Changes to a minibinder against dUTP diphosphatase

The target was dUTP diphosphatase from Corynebacterium diphtheriae.

Target sequence: MQKLHYKRLTKNALPPARAYRGDAGLDLHTDTPITIPSGAIRTVTTGLSVNIPYGYVGEVHIRSGMAFNYGLTLANNIGIIDHGYTGEIKLCIANLSEHSVKFPAGTRIAQLIIKKIELPYPVEIDTMPETERGDGGFGSTGH

Starting binder sequence: SEEEEESLAQLSQAIIATAERLRDGDYPDAMEREIDENYLEVAMRILREAGAGDIVEELKADYLQ

Predicted starting complex, target first:
């Protein structure tokens, strides 16, 4: 039974929550009203901090409705929250559309997915082993 | 605006779903119940601050009695 410790940093921070049991992501909401002009990049705050357990990573993804309906994305594609980062979760939102958008506080804008990860020790090698894919794929060499 | 109205409507639906979970009382532990209680408190404050205090009172009467 894995738990994710979080703290609300502002009065209007909504707890991270799953709409349905079994959903991959925890909903992240804005804690303030936001305006994102066409073509702009803006920092959006959640008022939340999380304590990612060792051996896991937090991934912040734009919500699909924000991408499809408003042309919004994260400027860094996927936000990475490392173990040991306990600062505020901030979102770097880019508006790729031709329309300015304005949302109230409490807008569900992103989701946080917690993934177990391997932390392999990198080892340099002189010669890469031969594989079926090689440095391309089947058919990638032409002809 | 249309996006503002949609967002406030989504927040209202989240309040309803959260209130129904709290009424059902089927929680694995007290910490999960506390998350939902905190969510309701903050979500209702946000609606009031957005000028939707009448909606908040209606939701309280319909789902939190």
């Amino acid at each position: 039974m894995q738990k994710l410790h979080y703290k609300r940093l502002t009065k209007n921070a909504l707890p991270p929550a799953r709409a349905y049991r079994g959903d991959a992501g925890l909903d992240l909401h804005t804690d303030t009203p936001i305006t994102i002009p066409s073509g702009a990049i803006r920092t959006v705050t959640t008022g939340l901090s999380v304590n990612i357990p060792y051996g896991y990573v937090g991934e912040v993804h734009i919500r699909s409705g924000m991408a499809f309906n408003y042309g919004l994305t994260l400027a860094n594609n996927i936000g990475i929250i490392d173990h040991g980062y306990t600062g505020e979760i901030k979102l770097c939102i880019a508006n790729l559309s031709e329309h300015s958008v304005k949302f109230p506080a409490g807008t569900r804008i992103a989701q946080l997915i917690i993934k177990k990860i391997e932390l392999p020790y990198p080892v340099e090698i002189d010669t890469m082993p031969e594989t079926e894919r090689g440095d391309g794929g089947f058919g990638s060499t032409g002809h | 605006s249309e996006e503002e109205e949609e967002s406030l409507a989504q927040l209202s639906q989240a309040i309803i779903a959260t209130a129904e979970r709290l009424r059902d009382g089927d929680y694995p532990d007290a910490m999960e119940r506390e998350i939902d209680e905190n969510y309701l408190e903050v979500a209702m404050r946000i609606l009031r601050e957005a000028g939707a205090g009448d909606i908040v009172e209606e939701l309280k009467a319909d789902y939190l009695q």

All structures and binding changes here were predicted by a computer model, not measured.

The first mutant changed binder Glu4 to Asn and Glu6 to Val. Glu4 had lain against target Pro104 and formed a salt bridge with Lys102, while Glu6 grazed target Tyr70. Predicted binding dropped sharply, so the starting design remained the current lead. Asn4 kept only Pro104, Val6 still grazed Tyr70, and binder Glu3 lost its hydrogen bond to the Lys102 backbone. A looser hold on Lys102 probably contributed.

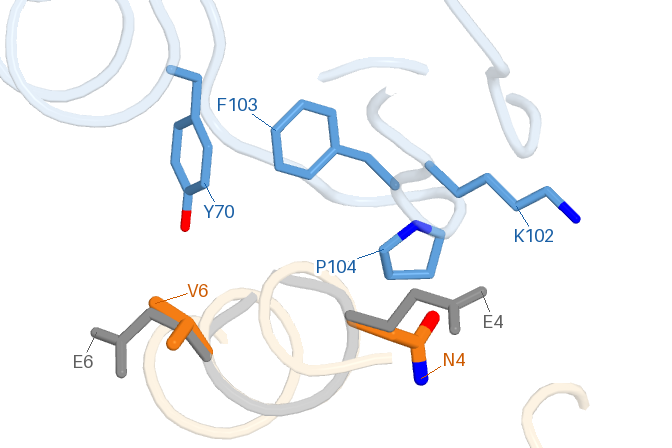
Glu4 to Asn and Glu6 to Val, with old side chains gray, new ones orange, and target Tyr70, Lys102 and Pro104 blue. Throughout, dashed lines are the polar contacts of just the one model drawn; the discussion ignores those that don't recur across predictions.

Binder Gln10 to Arg was paired with Ile46 to Glu. Gln10 had brushed target Arg108, and Ile46 had nestled among target Asn12, Leu14, Ala105 and Gly106. The computed effect was very unfavorable for binding. The binder could not be placed reliably, but a charge in the partly nonpolar site of Ile46 may have been costly.

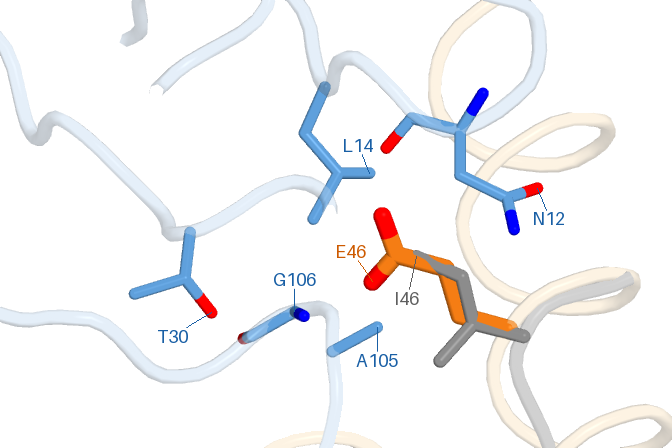
Ile46 to Glu, overlaid on the earlier pose, with target Asn12, Leu14, Ala105 and Gly106.

Next came binder Glu3 to Phe and Tyr39 to Leu. Besides its backbone bond, Glu3 had touched target Tyr70, Val101 and Phe103. Tyr39 had rested on target Leu14 and Pro15 and hydrogen-bonded to His29. Against the current lead, the pair greatly lowered predicted affinity. No dependable pose emerged, though neither new side chain could form hydrogen bonds, which may have mattered.

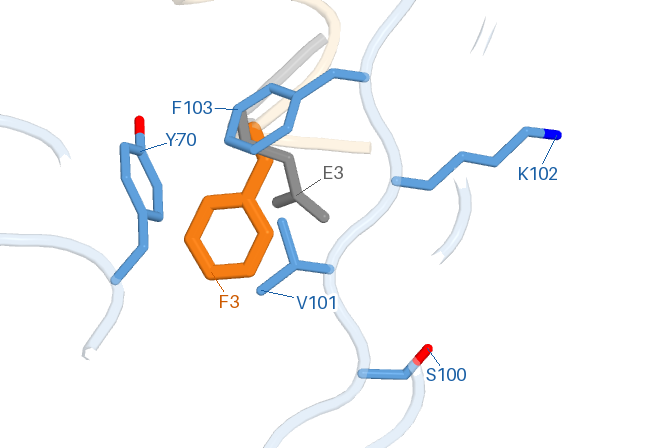
Glu3 to Phe beside target Tyr70, Val101, Lys102 and Phe103.

Another mutant combined binder Glu6 to Arg, at the edge of target Tyr70, with Ser7 to Ala. Ser7 had touched target Pro104 and hydrogen-bonded to Thr107. So changed, the binder was expected to bind less strongly. Arg6 gained a hydrogen bond to Tyr70, while Ala7 kept both neighbors but lost the bond to Thr107. Losing the hydroxyl without adding any packing possibly outweighed the gain.

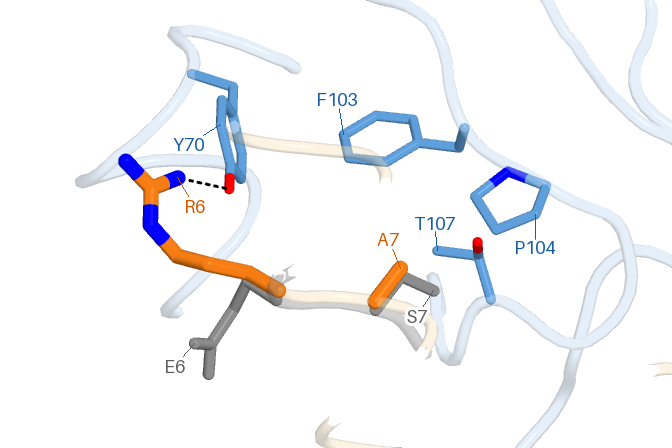
Ser7 to Ala and Glu6 to Arg near target Tyr70, Pro104 and Thr107.

Binder Leu8 to Lys and Ile46 to His replaced two nonpolar residues, one on target Pro104 and the other beside target Leu14 and Ala105. Relative to the current lead, modelled affinity was lowered. Lys8 found no lasting partner. His46 kept the isoleucine's contacts and bonded to the backbone of target Asn12. Binder Arg45 also gained a bond to Asn12, but binder Glu49 lost its links to target Lys11 and Asn12. The new bonds apparently did not repay the losses.

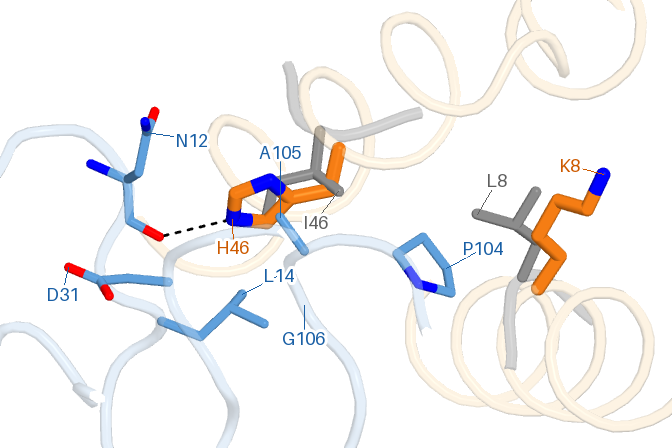
Ile46 to His and Leu8 to Lys with target Asn12, Leu14, Pro104 and Ala105.

Binder Glu3 to Leu came with Leu11 to Glu. Glu3 had sat along the target strand from Val101 to Phe103, and Leu11 had lightly touched target Leu14 and Gly106. Predicted binding fell steeply. The pose was too uncertain to read, although a charge replacing Leu11 might have disturbed the binder's own packing.

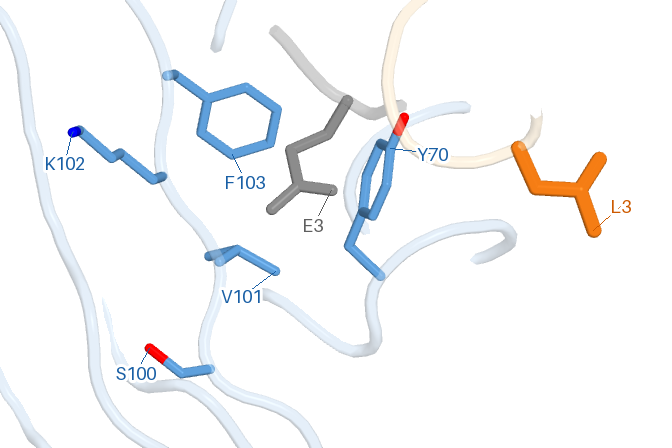
Glu3 to Leu, overlaid on the earlier pose, with target Tyr70, Val101 and Phe103.

Binder Glu6 to Gly and Leu8 to Ile altered residues next to target Tyr70 and Pro104, respectively. The modelled effect on binding was strongly unfavorable. Neither new residue held a steady contact. Glycine and the beta-branched isoleucine both suit helices less well than the residues they replaced, so the first helix may also have suffered.

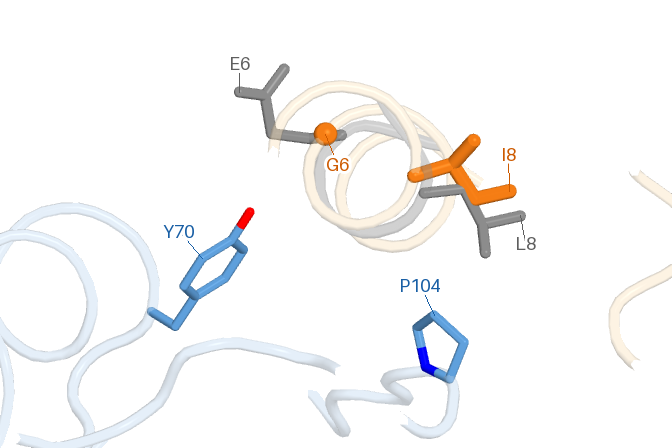
Leu8 to Ile and Glu6 to Gly near target Tyr70 and Pro104.

Binder Glu6 to Gln, again by target Tyr70, was combined with Tyr39 to Thr, where the ring had met target Leu14, Pro15 and His29. These changes took predicted affinity far below the current lead's. There was no trustworthy pose, but threonine was probably too short to cover the same surface and reach His29.

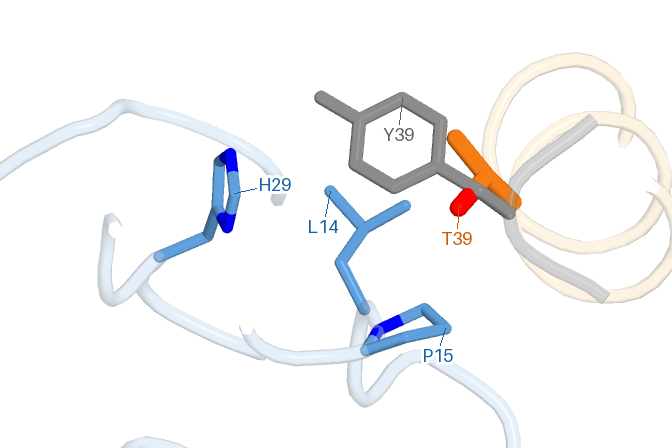
Tyr39 to Thr with target Leu14, Pro15 and His29.

The next mutant carried binder Leu11 to Ile and Arg45 to Lys. Leu11 had skimmed target Leu14 and Gly106, while Arg45 had lain along target Lys11 and hydrogen-bonded to its backbone. This binder was predicted to bind much less strongly. Its placement was uncertain, so contacts could not explain why two conservative changes cost so much.

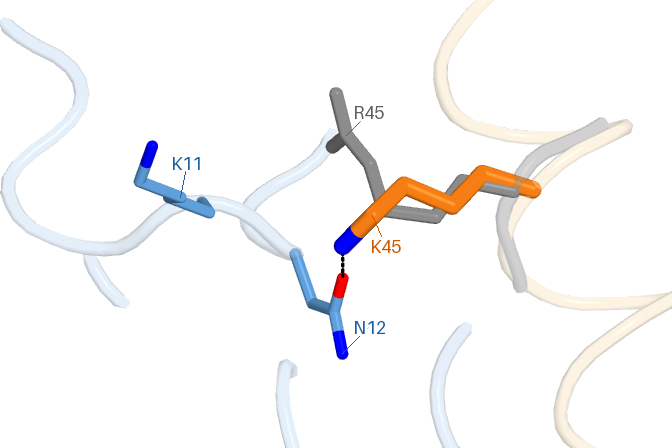
Arg45 to Lys beside target Lys11 and Asn12.

Binder Glu3 to Ala and Ile46 to Ser changed one residue in each helix. Glu3 had bonded to the backbone of target Lys102, and Ile46 had sat between the target loops bearing Leu14 and Ala105. Compared with the current lead, computed affinity was greatly lowered. No reliable arrangement was found, but the two short side chains presumably left both patches poorly covered.

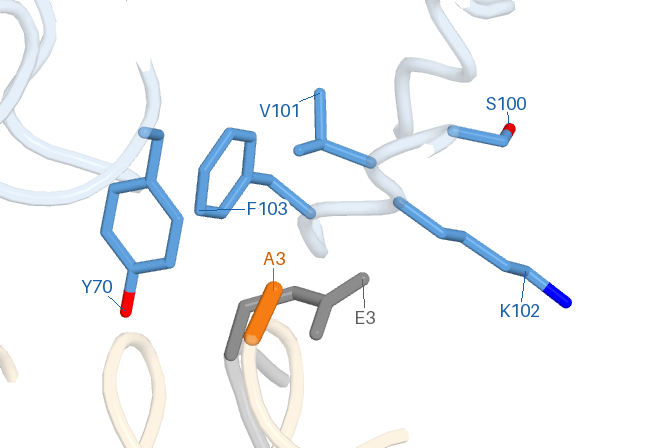
Glu3 to Ala with target Tyr70, Val101, Lys102 and Phe103.

Binder Ser7 to Glu was tried with Met31 to Glu. Ser7 had contacted target Pro104 and Thr107, and Met31 had only just reached target Lys3. Predicted binding rose, and this mutant became the current lead. Glu7 gave up the Thr107 hydrogen bond but reached target Phe103 and formed a salt bridge with Arg63, while Glu31 formed one with Lys3. Pairing acids with these basic residues likely helped, though neither change was tested alone.

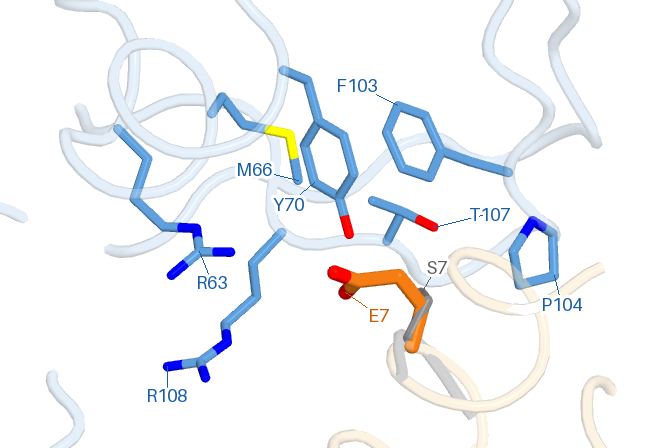
Ser7 to Glu among target Arg63, Phe103, Pro104 and Thr107.

Binder Glu4 to Trp and Glu7 to Met followed. In the current lead, both glutamates had touched target Phe103 and Pro104, with Glu4 salt-bridged to target Lys102 and Glu7 to target Arg63. The computed effect was favorable for binding, and both changes were carried forward alongside Glu31. The two salt bridges disappeared, as did a hydrogen bond from binder Gln10 to target Arg108. However, Trp4 kept its neighbors and added target Pro33, while Met7 lay against target Met66, Tyr70, Phe103, Pro104 and Thr107. A broad ring and a flexible nonpolar chain seemed to suit this largely hydrophobic patch better than the acids had, though their separate shares were unknown.

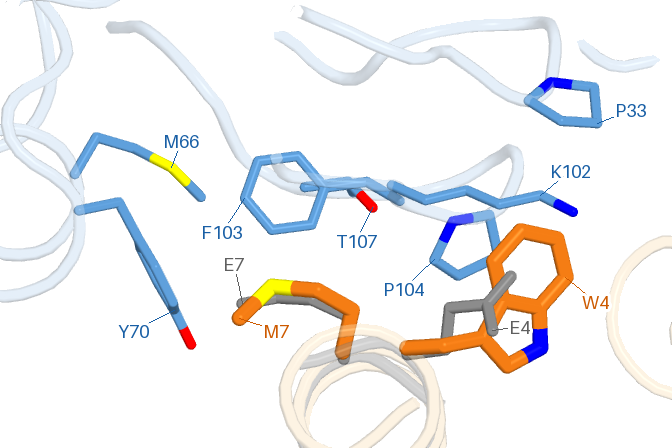
Glu7 to Met and Glu4 to Trp with target Pro33, Met66, Tyr70, Phe103 and Pro104.

In the second helix, binder Glu31 to Ser was paired with Val42 to Tyr. Glu31 had held the salt bridge to target Lys3, and Val42 had rested on target Asn12 and Leu14. With the current lead as the baseline, the pair sharply lowered predicted affinity. Ser31 only brushed Lys3. Tyr42 left the valine's partners for target Pro15 and Arg8, hydrogen-bonding to the latter, and binder Asn38 lost its contact with Arg8. Binder Arg21 gained a bond to the backbone of target Ala19, but the lost salt bridge and the rearrangement around the bulky ring probably counted for more.

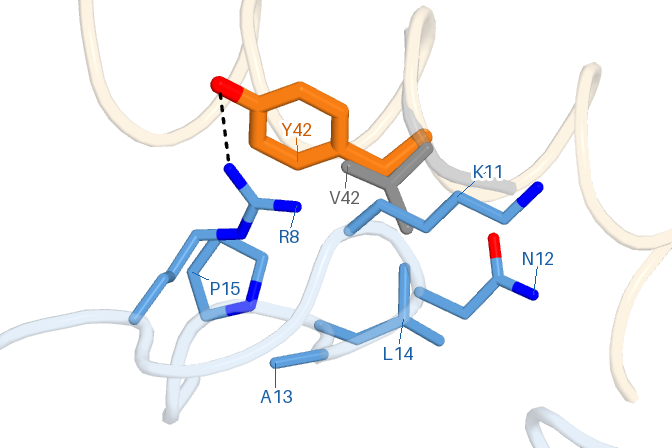
Val42 to Tyr near target Arg8, Asn12, Leu14 and Pro15.

Another mutant changed binder Pro28 to Lys and Asn38 to Gly. Pro28, in the loop between the helices, had no regular partner on the target, while Asn38 had leaned on target Arg8. This binder was expected to bind less strongly. Lys28 also found no partner, Gly38 scarcely met target Arg8 and Pro15, and binder Asp29 lost its salt bridge to target Lys3. Removing a proline and adding a glycine may have loosened the backbone that positioned these contacts.

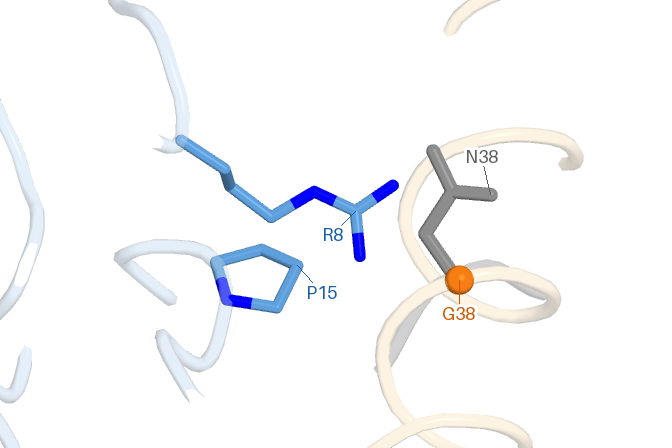
Asn38 to Gly beside target Arg8 and Pro15.

Binder Leu11 to Ile was then combined with Glu49 to Arg. Leu11 had bordered target Leu14, Ala105 and Gly106, and Glu49 had formed a salt bridge with target Lys11 and a hydrogen bond with Asn12. Modelled affinity was far lower than the current lead's. The pose could not be settled. Arg49 might have been repelled by target Lys11, but both mutants containing Ile11 fared badly, so that change could also have contributed.

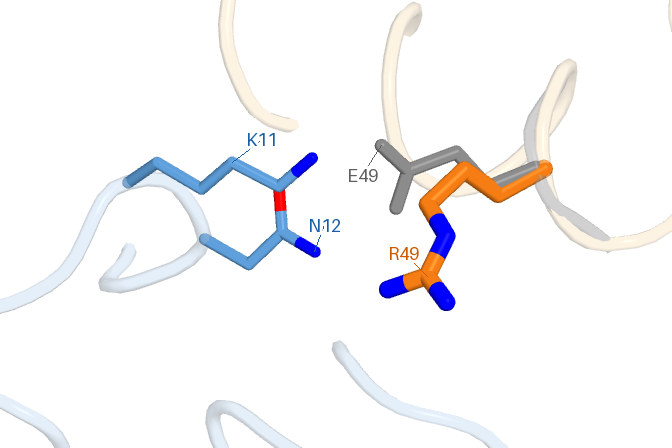
Glu49 to Arg, overlaid on the earlier pose, with target Lys11 and Asn12.

Binder Trp4 to Glu and Met7 to Ser restored two starting residues. Trp4 had reached target Pro33, Met7 had reached target Met66 and Tyr70, and both had touched Phe103. Predicted binding dropped. Glu4 lay against target Lys102 and Pro104 without a salt bridge, and Ser7 touched Pro104 and regained its hydrogen bond to target Thr107. That bond apparently could not replace the wider nonpolar contact.

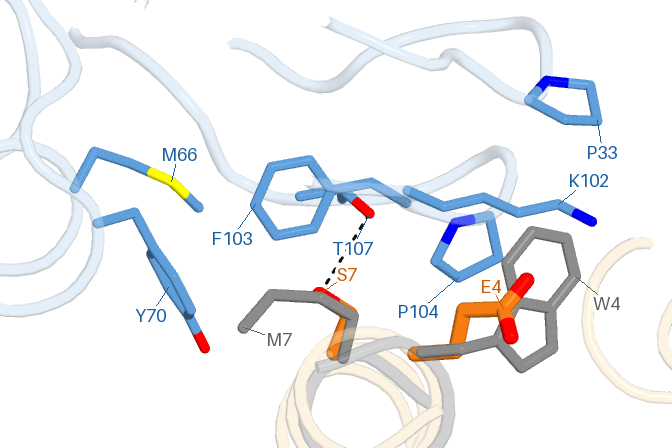
Met7 to Ser and Trp4 to Glu with target Pro33, Met66, Tyr70, Lys102 and Thr107.

Binder Trp4 to Glu was also tried with Met7 to Ala, replacing the same side chains on target Pro33, Met66, Tyr70 and Phe103. The computed effect was unfavorable for binding. Glu4 kept only target Lys102 and Pro104, and Ala7 only Pro104 and Thr107. Alanine was nonpolar but short, which suggested that reach mattered, although the loss of Trp4 could also have explained the result.

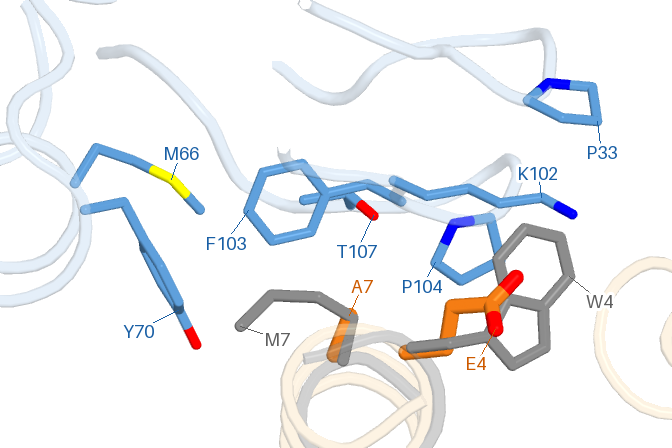
Met7 to Ala and Trp4 to Glu with target Pro33, Met66, Tyr70, Phe103 and Pro104.

The best design overall carried binder Glu4 to Trp, Ser7 to Met (by way of Glu) and Met31 to Glu. It was predicted to bind far better than the starting design, and its interface was modelled with confidence.

Final binder sequence: SEEWEEMLAQLSQAIIATAERLRDGDYPDAEEREIDENYLEVAMRILREAGAGDIVEELKADYLQ

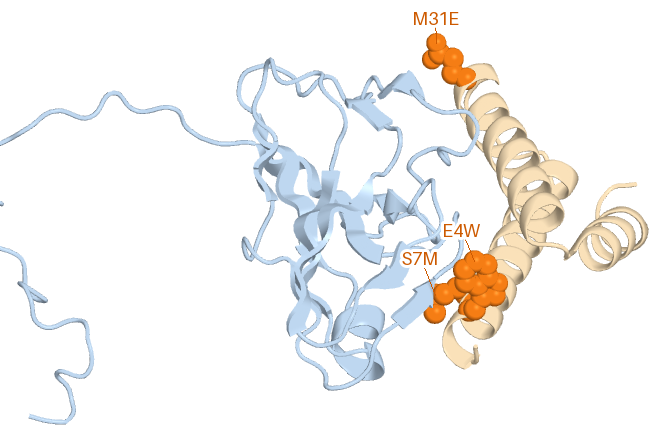
The whole final complex, with the target pale blue, the binder pale orange, and the side chains of binder Trp4, Met7 and Glu31 as orange spheres.

On the binder's first helix, the predictions favored large, mostly nonpolar side chains at positions 4 and 7, where Trp and Met together covered target Pro33, Met66, Tyr70, Phe103 and Pro104. Beside them, binder Glu3 bonded to the backbone of target Lys102, and binder Leu8 rested on Pro104. Elsewhere they favored acids facing the target's lysines, with binder Asp29 and Glu31 at Lys3 and binder Glu49 at Lys11. The second helix held the target loop around Leu14 with compact nonpolar residues, Val42 and Ile46, and with Tyr39, which also hydrogen-bonded to target His29. Binder Asn38 and Arg45 added contacts with target Arg8 and with Lys11 and Asn12, respectively.

Because changes came in pairs, the warnings for single positions remained tentative. The predictions disfavored mutants that replaced binder Glu3, Leu8, Leu11, Tyr39 or Arg45, put a small residue at position 7, a bulky ring at 42 or a polar residue at 46, removed the acid at 31 or 49, or placed glycine in a helix.